# Redesigning a minibinder against a bacterial flavin-nucleotide-binding protein

The target, a bacterial flavin-nucleotide-binding protein: MLTEEVLTSIEESVLCWLATVDVHGTPNVSPKEMFVAYGKGHQKTHILIANIASPNSVANIRANSAVCLSFVHVFKQKGYKLQGQARILNKDDDSFAEKHQSLYALTGDDFPFQRIIEIEVLKVNPILAPRYKLFPDTTEADQVASALDTYGVKPK

The starting design, a 65-residue minibinder: GKSISIEVGGLEIDVTDAKDARKKALELRLEYAKGKGKISPKDVIVALALIEIAAQLLELNKDSD

Predicted complex (target, then binder):
């Protein structure tokens, strides 16, 4: 089950990185852009990804459903890795139309897709810059201020 | 609304929010996958990073309104 903090992190993210493995255990990592949290009622338990130009991810998932998805906020230097099991959905699946519509809110007409990667999330772990662990009083505001200085940018 | 312009390898990209940034990142990846990319693979990686930075900087501005 995805917490509110994780859901906010998903909404703020641009890229996530999907790790898959082939039958030999050889990993592949690729960026994904069109992803949303999904679940019944008030509980989000899955990630949906519109599969666009990612044939290796599809091939690997069909051979081995184990996946890891990661995303990080570049200013907070905090993110999450989601481990789980994936499957490939197409229009022959009963739930495809509903799940497609959830992704369509992101993709619009510009990025059509015929396959959805659906990940059942089984384990959630934070990804933290070392400062959070070395200095437990570190706040997100501290990290944002540090990142803004390092990158040479500021909000207006 | 507000936007942030980035330039990589002579390509200019305007970013307005996270949803827009996701579309722009996917456009770059599709162009690269089709062999029609206007910038080098190295520059695509830099552009993806800058698009995400721009989007997240714009999110920080929303919190300051």
């Amino acid at each position: 089950m995805l917490t509110e903090e994780v859901l906010t992190s998903i909404e703020e993210s641009v890229l996530c990185w999907l790790a898959t493995v082939d039958v030999h255990g050889t990993p592949n990592v690729s960026p994904k852009e069109m992803f949303v949290a999904y679940g019944k009622g008030h509980q989000k338990t899955h990630i949906l990804i519109a599969n666009i130009a990612s044939p290796n991810s599809v091939a690997n998932i069909r051979a081995n459903s184990a996946v890891c998805l990661s995303f990080v906020h570049v200013f907070k230097q905090k993110g999450y890795k989601l481990q789980g099991q994936a499957r490939i959905l197409n229009k022959d699946d009963d739930s495809f139309a509903e799940k497609h519509q959830s992704l369509y809110a992101l993709t619009g007409d510009d990025f059509p897709f015929q396959r959805i990667i659906e990940i059942e999330v089984l384990k959630v772990n934070p990804i933290l810059a070392p400062r959070y662990k070395l200095f437990p009083d570190t706040t997100e505001a501290d990290q944002v201020a540090s990142a803004l200085d390092t990158y040479g940018v500021k909000p207006k | 609304g507000k936007s942030i312009s980035i330039e990589v390898g002579g390509l200019e990209i305007d970013v307005t929010d996270a949803k827009d940034a996701r579309k722009k990142a996917l456009e770059l990846r599709l162009e690269y996958a089709k062999g029609k990319g206007k910038i080098s693979p190295k520059d695509v990686i830099v552009a993806l990073a800058l698009i995400e930075i721009a989007a997240q900087l714009l999110e920080l501005n929303k919190d300051s309104d």

Let's begin with the site, which the binder met with two helices. On helix 1, R22 hydrogen-bonded to the backbone of target I10, S13, E33 and F35, and R29 formed a salt bridge with target E33. Between them, L26 lay against target E33, M34, I52 and F111. On helix 2, E52 sat beside target V14, while I53, Q56, L57 and L60 gathered around target F75.

Every structure and binding outcome here was computed, and none was measured. Each candidate was built on the best design so far, which I'll call the reference, and compared with it.

## A25L and I53L

We evaluated A25L with I53L for predicted binding, and the call was neutral. On helix 1, the larger L25 reached target V14 and L15, while on helix 2, L53 kept target F75 and added Y151. However, binder R22 lost some backbone hydrogen bonds, which may have offset the extra packing. The starting design remained the reference.

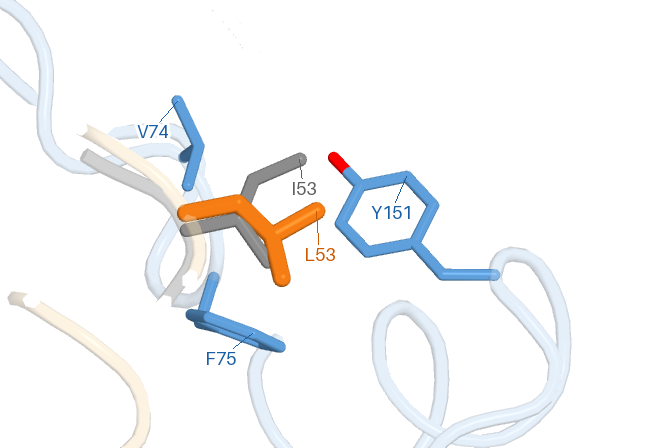
I53L near target V74, F75 and Y151, with the old side chain gray, the new one orange and the target's residues blue. Here and below, any dashes link polar atoms that lie close in one sampled model; the text counts only contacts that most of the models share.

## R22Y and K23R

Predicted affinity following R22Y and K23R turned out far lower, and no reliable pose emerged. Arginine can donate hydrogen bonds to several backbone carbonyls at once, which tyrosine cannot. I suspect that loss, although replacing K23, which had rested on target M34 and F111, may also have mattered.

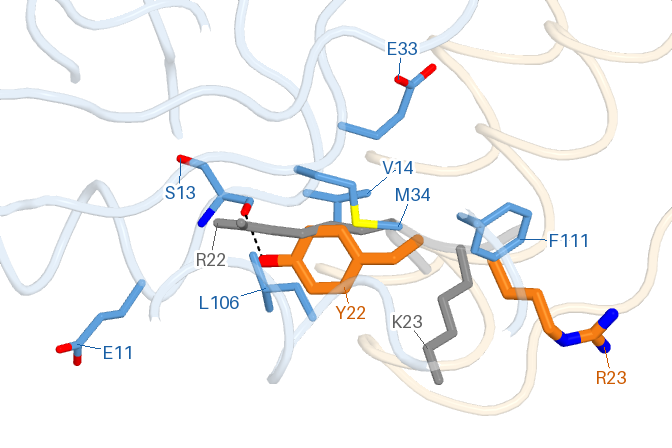
R22Y and K23R with target S13, V14, E33, M34 and F111.

## E52F and L57A

I'd call E52F with L57A a predicted loser, again without a trustworthy pose. Phenylalanine could not replace the side-chain hydrogen bonding of E52 at the target V14 backbone, and alanine removed most of the leucine that had covered target F75 and V153. This pair alone could not separate those effects.

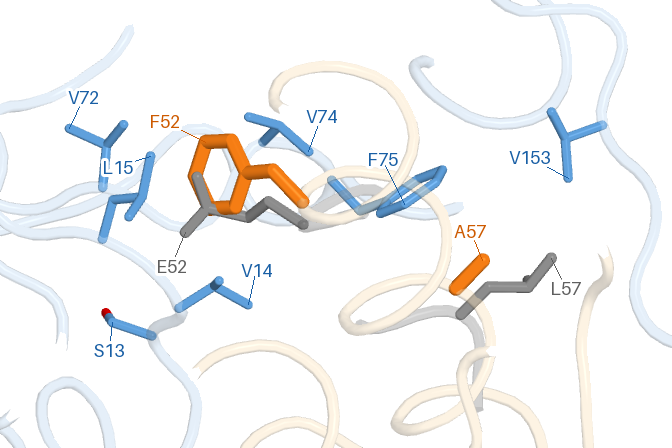
E52F and L57A with target V14, L15, F75 and V153.

## A18V and K36Q

Introducing A18V and K36Q increased predicted affinity. On helix 1, A18 had only grazed the target, whereas V18 settled against target E12 and V14. Loop position 36 made no lasting contact before or after. Filling a small gap is the likelier explanation, and both mutations entered the reference.

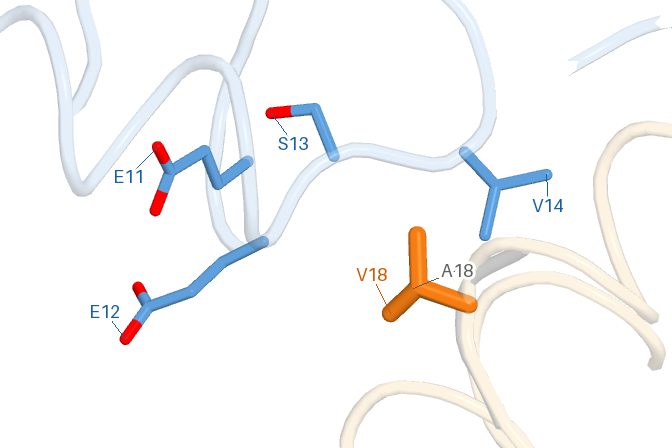
A18V beside target E11, E12, S13 and V14.

## L57A and L60A

For the L57A and L60A variant, modelled binding was about the same, so the reference stood. A57 still touched target F75 but lost V153, and A60 left F75 and scarcely reached V144. These leucines apparently contributed little, which casts suspicion back on E52F in the earlier pair.

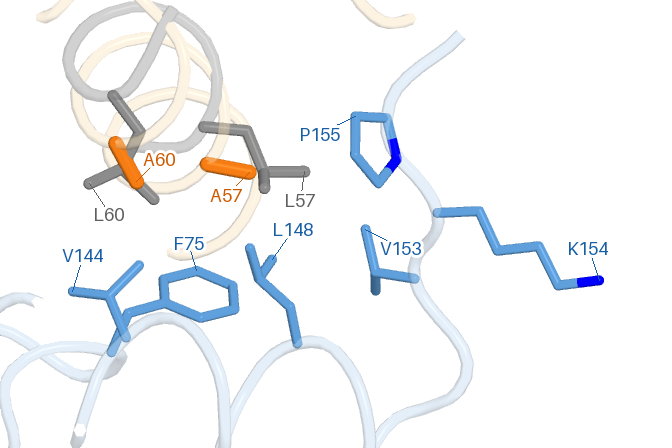
L57A and L60A with target F75, V144 and V153.

## E52D and Q56Y

The computed call on E52D with Q56Y was unfavorable. The shorter D52 lost the hydrogen bond to the target V14 backbone. Y56 gave up glutamine's bonds to the backbone of target E12 and V74, bonding instead to S13 and V72. Its ring packed more widely, but evidently that did not rescue the pair.

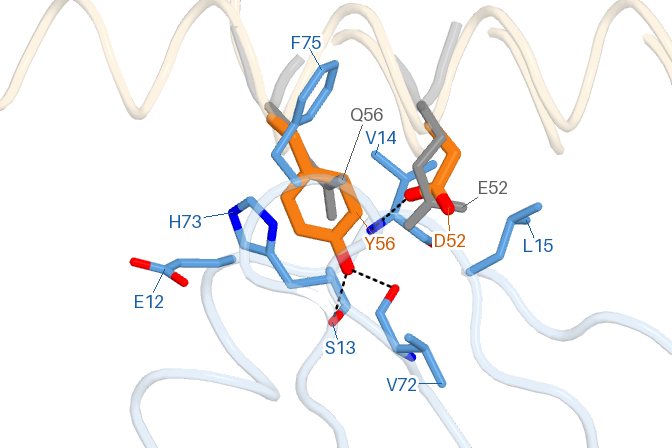
Q56Y and E52D with target E12, S13, V14, V72, H73 and F75.

## V18T and E52D

Predicted affinity following V18T and E52D came out lower. Threonine resembles valine in shape but is more polar, and it lost the packing on target E12 and V14. This time D52 kept its hydrogen bond to target V14, so I lean toward position 18 as the cause without clearing the aspartate.

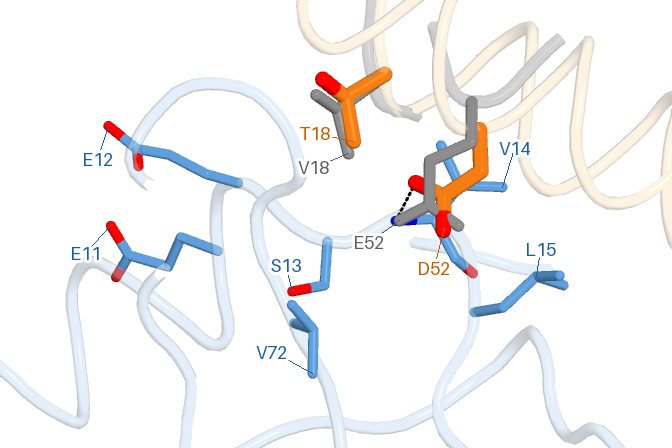
E52D and V18T with target E12, V14 and L15.

## L26F and R29F

I'd call L26F with R29F a heavy loser in the prediction, which offered no dependable pose. Phenylalanine at 29 could supply neither the salt bridge to target E33 nor the hydrogen bonds to the backbone of target I52 and A53. The ring at 26 may also have crowded the space that leucine filled.

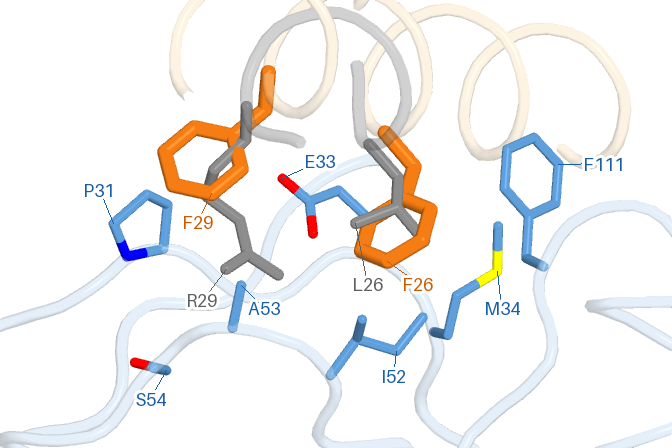
L26F and R29F with target E33, M34, I52, A53 and F111.

## E59Q and N61Q

Introducing E59Q and N61Q on helix 2 raised predicted affinity, and both were carried forward. Q59 just brushed target E12, where E59 had made no stable contact. Q61 still lay on target P155 and K156 but lost a backbone hydrogen bond. The contacts explain little here, although removing a negative charge near target E12 may have eased repulsion.

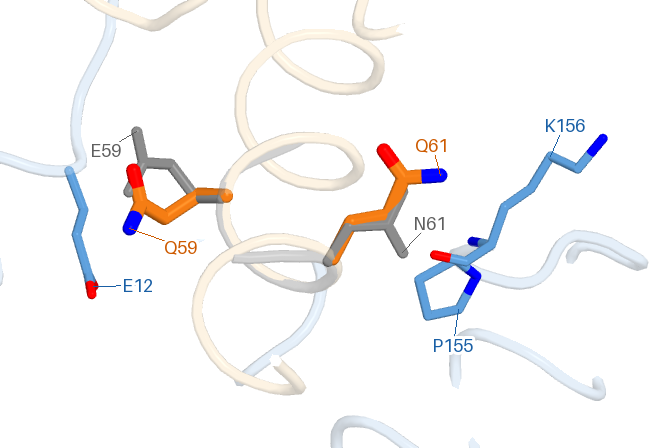
N61Q and E59Q with target E12, P155 and K156.

## R29Q and L30F

The R29Q and L30F variant was modelled to bind far worse. Q29 still hydrogen-bonded to target E33, but the salt bridge and the bonds to the backbone of target I52 and A53 were gone. F30 also lost leucine's hold on target I52 and F111. Polar and hydrophobic contacts thus gave way together.

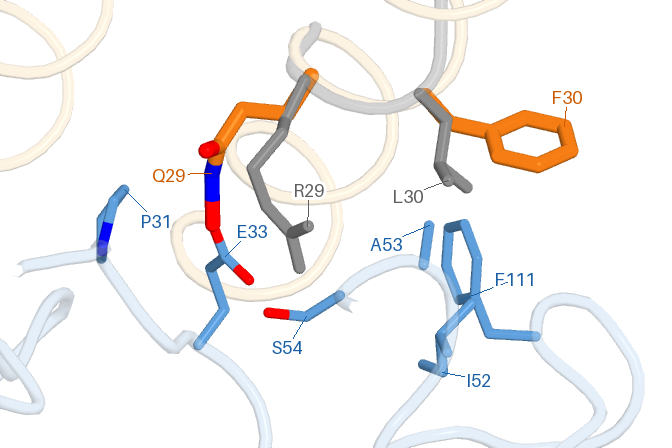
R29Q and L30F with target E33, I52, A53 and F111.

## L30I and I53K

For L30I with I53K, the computed call was favorable, and this became the reference. I30 preserved the packing on target I52 and F111, while K53 shifted from target F75 to V74 and Y151. Lysine's long carbon chain can lie along hydrophobic groups with its charge left in water, which might suit this spot. Neither mutation was tested alone.

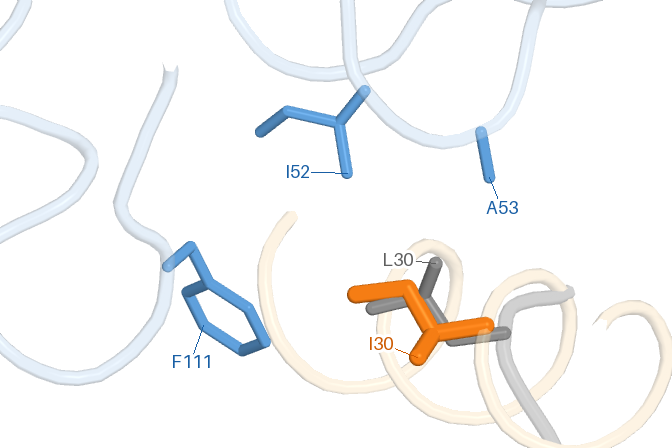
L30I with target I52, A53 and F111.

## Q56N and Q61W

Predicted affinity following Q56N and Q61W turned out lower. N56 kept glutamine's partners, including the backbone of target E12 and V74, and W61 touched target P155 just as Q61 had. Elsewhere, binder E52 traded a hydrogen bond to target L15 for packing. These small shifts do not clearly explain the result.

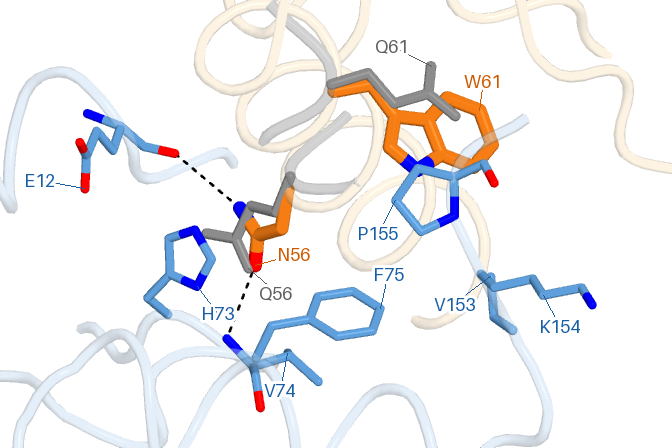
Q56N and Q61W with target E12, H73, V74, F75 and P155.

## L26K and A33W

I'd call L26K with A33W a predicted loser by a wide margin. K26 gained a salt bridge to target D110 and a hydrogen bond to the T107 backbone, but left target E33 and I52. Binder W33, on helix 1, packed on target I52 and A53, which alanine had hardly approached. Binder V18, K19 and A21 all lost packing, suggesting that the new contacts unseated the helix.

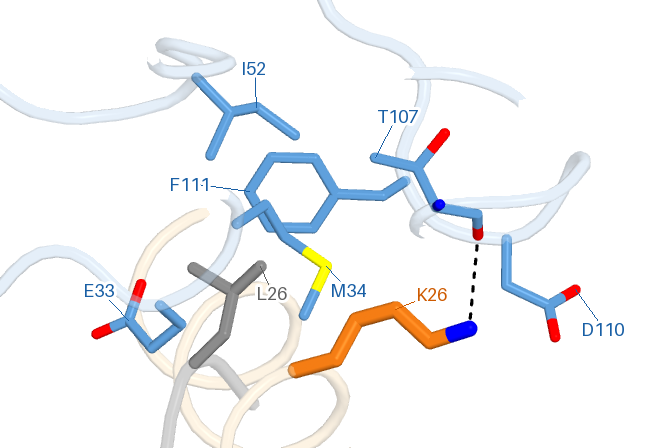
L26K with target M34, I52, T107, D110 and F111.

## R29G and K53E

Introducing R29G and K53E sharply decreased predicted affinity and left no credible pose. Glycine removed the side chain that bridged to target E33, and it also tends to destabilize helices. Meanwhile, the charge beside target V74 and Y151 was reversed. Every replacement of R29 accompanied a large predicted loss, though always with a second mutation.

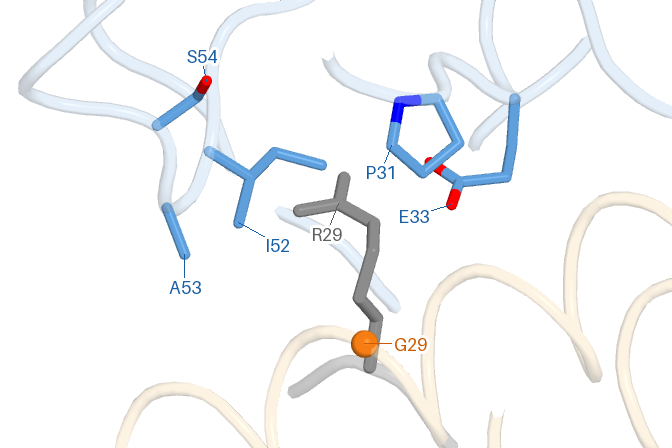
R29G with target P31, E33, I52, A53 and S54.

## V18A and L26I

For the V18A and L26I variant, modelled binding was worse. A18 lost valine's contact with target E12, while I26 kept all of leucine's partners. That fits the earlier hints that valine suited position 18, although isoleucine's different branching could also have carried a cost.

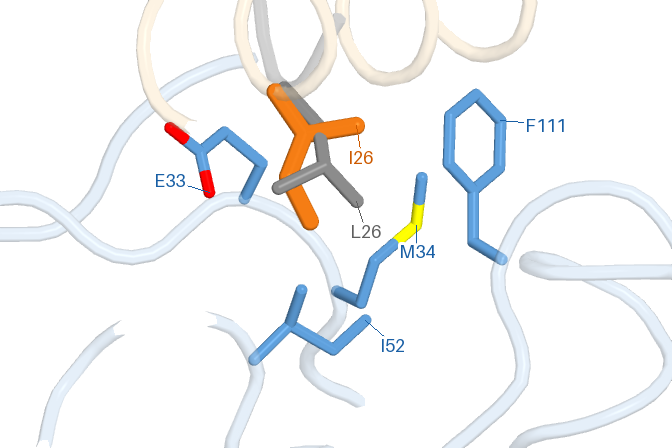
L26I with target E33, M34, I52 and F111.

## E52A and Q56R

We evaluated E52A with Q56R, and the computed call was unfavorable. A52 packed on target V14 and L15 but lost the hydrogen bond to the L15 backbone. R56 kept the bond to target E12 and exchanged V74 for V72 and S13. As with tyrosine, additional contacts at 56 did not make the pair an improvement.

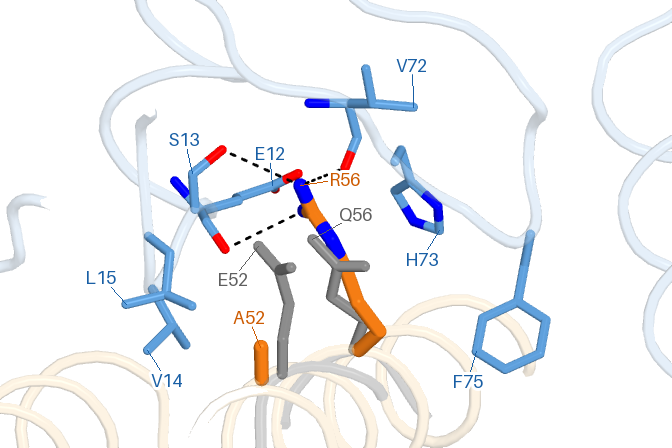
Q56R and E52A with target E12, S13, V14, L15, V72 and H73.

## E27K and A55G

Predicted affinity following E27K and A55G turned out higher, and both joined the reference. K27 on helix 1 rested on target F111, as glutamate had, and position 55 on helix 2 still only skimmed target V14. Binder R29 regained a hydrogen bond to target S54, while binder E52 swapped its backbone bond for more packing. A positive charge may suit the neighborhood of target D110, but no salt bridge from K27 appeared.

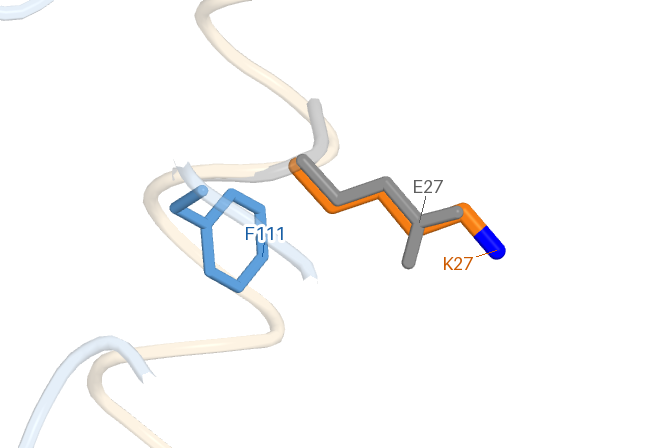
E27K beside target F111.

## K2S and D63E

I'd call K2S with D63E neutral for predicted binding, and neither was kept. Loop position 2 stayed clear of the target. On helix 2, the longer E63 reached a salt bridge with target K76 but remained near the like-charged target E12. An exposed salt bridge competes with water, which may explain the lack of benefit.

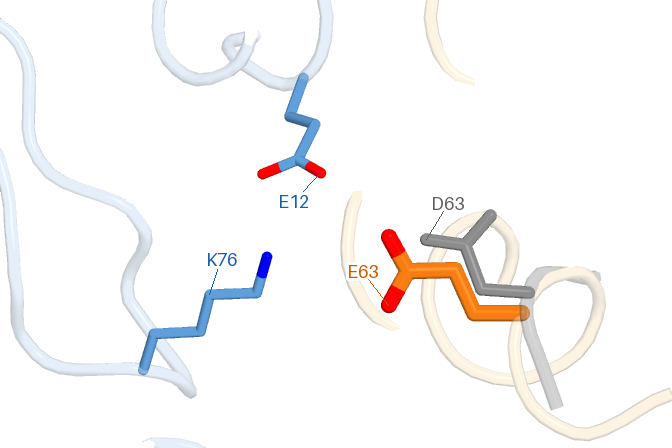
D63E with target E12 and K76.

## V18L and R22L

Introducing V18L and R22L greatly decreased predicted affinity. L18 packed on target E12 and V14, and L22 still touched target V14 and E33, but all of arginine's backbone hydrogen bonds vanished. Binder K19 also let go of target A105 and L106. As with R22Y, losing the arginine seems the likeliest cause.

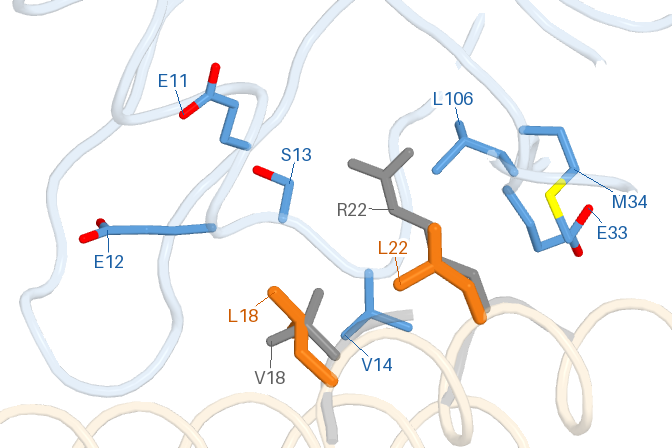
R22L and V18L with target E12, S13, V14, E33 and L106.

## The final design

The best design overall carried A18V, E27K, L30I, K36Q, I53K, A55G, E59Q and N61Q. Its modelled interface was confident, and it was predicted to bind far better than the start.

Its sequence: GKSISIEVGGLEIDVTDVKDARKKALKLRIEYAKGQGKISPKDVIVALALIEKAGQLLQLQKDSD

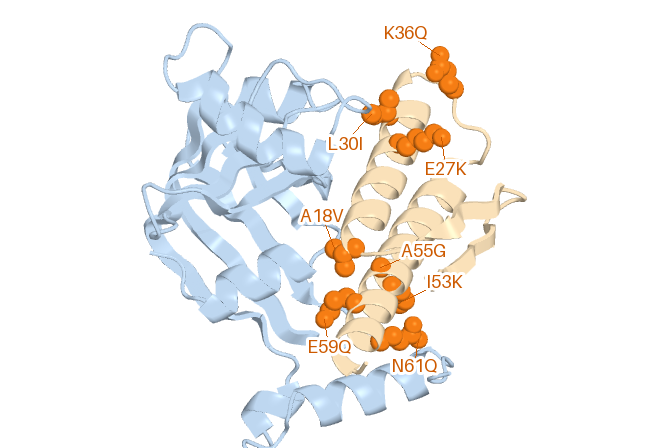
The whole final complex, with the target pale blue, the binder pale orange and side chains that differ from the start as orange spheres.

## What this target wants

Since mutations came in pairs, these lessons are inferences. Above all, the predictions favored keeping the arginines on helix 1: R22 for the backbone of target I10, S13, E33 and F35, and R29 for target E33 and the I52 to S54 loop. Beside them, they favored leucine at 26 and leucine or isoleucine at 30, against target I52 and F111, with valine at 18.

On helix 2, they favored E52 beside target V14 and L15, and Q56 bonding to the backbone of target E12 and V74. The predicted gains also included lysines at 27 and 53 and a neutral Q59, which finally hydrogen-bonded to target E12 and H73. Positions 57 and 60 tolerated alanine.

The predictions argued against replacing either arginine, putting aromatic rings at 26, 30 or 52, or placing a charge at 26. New packing and salt bridges did not make up for disturbing that core.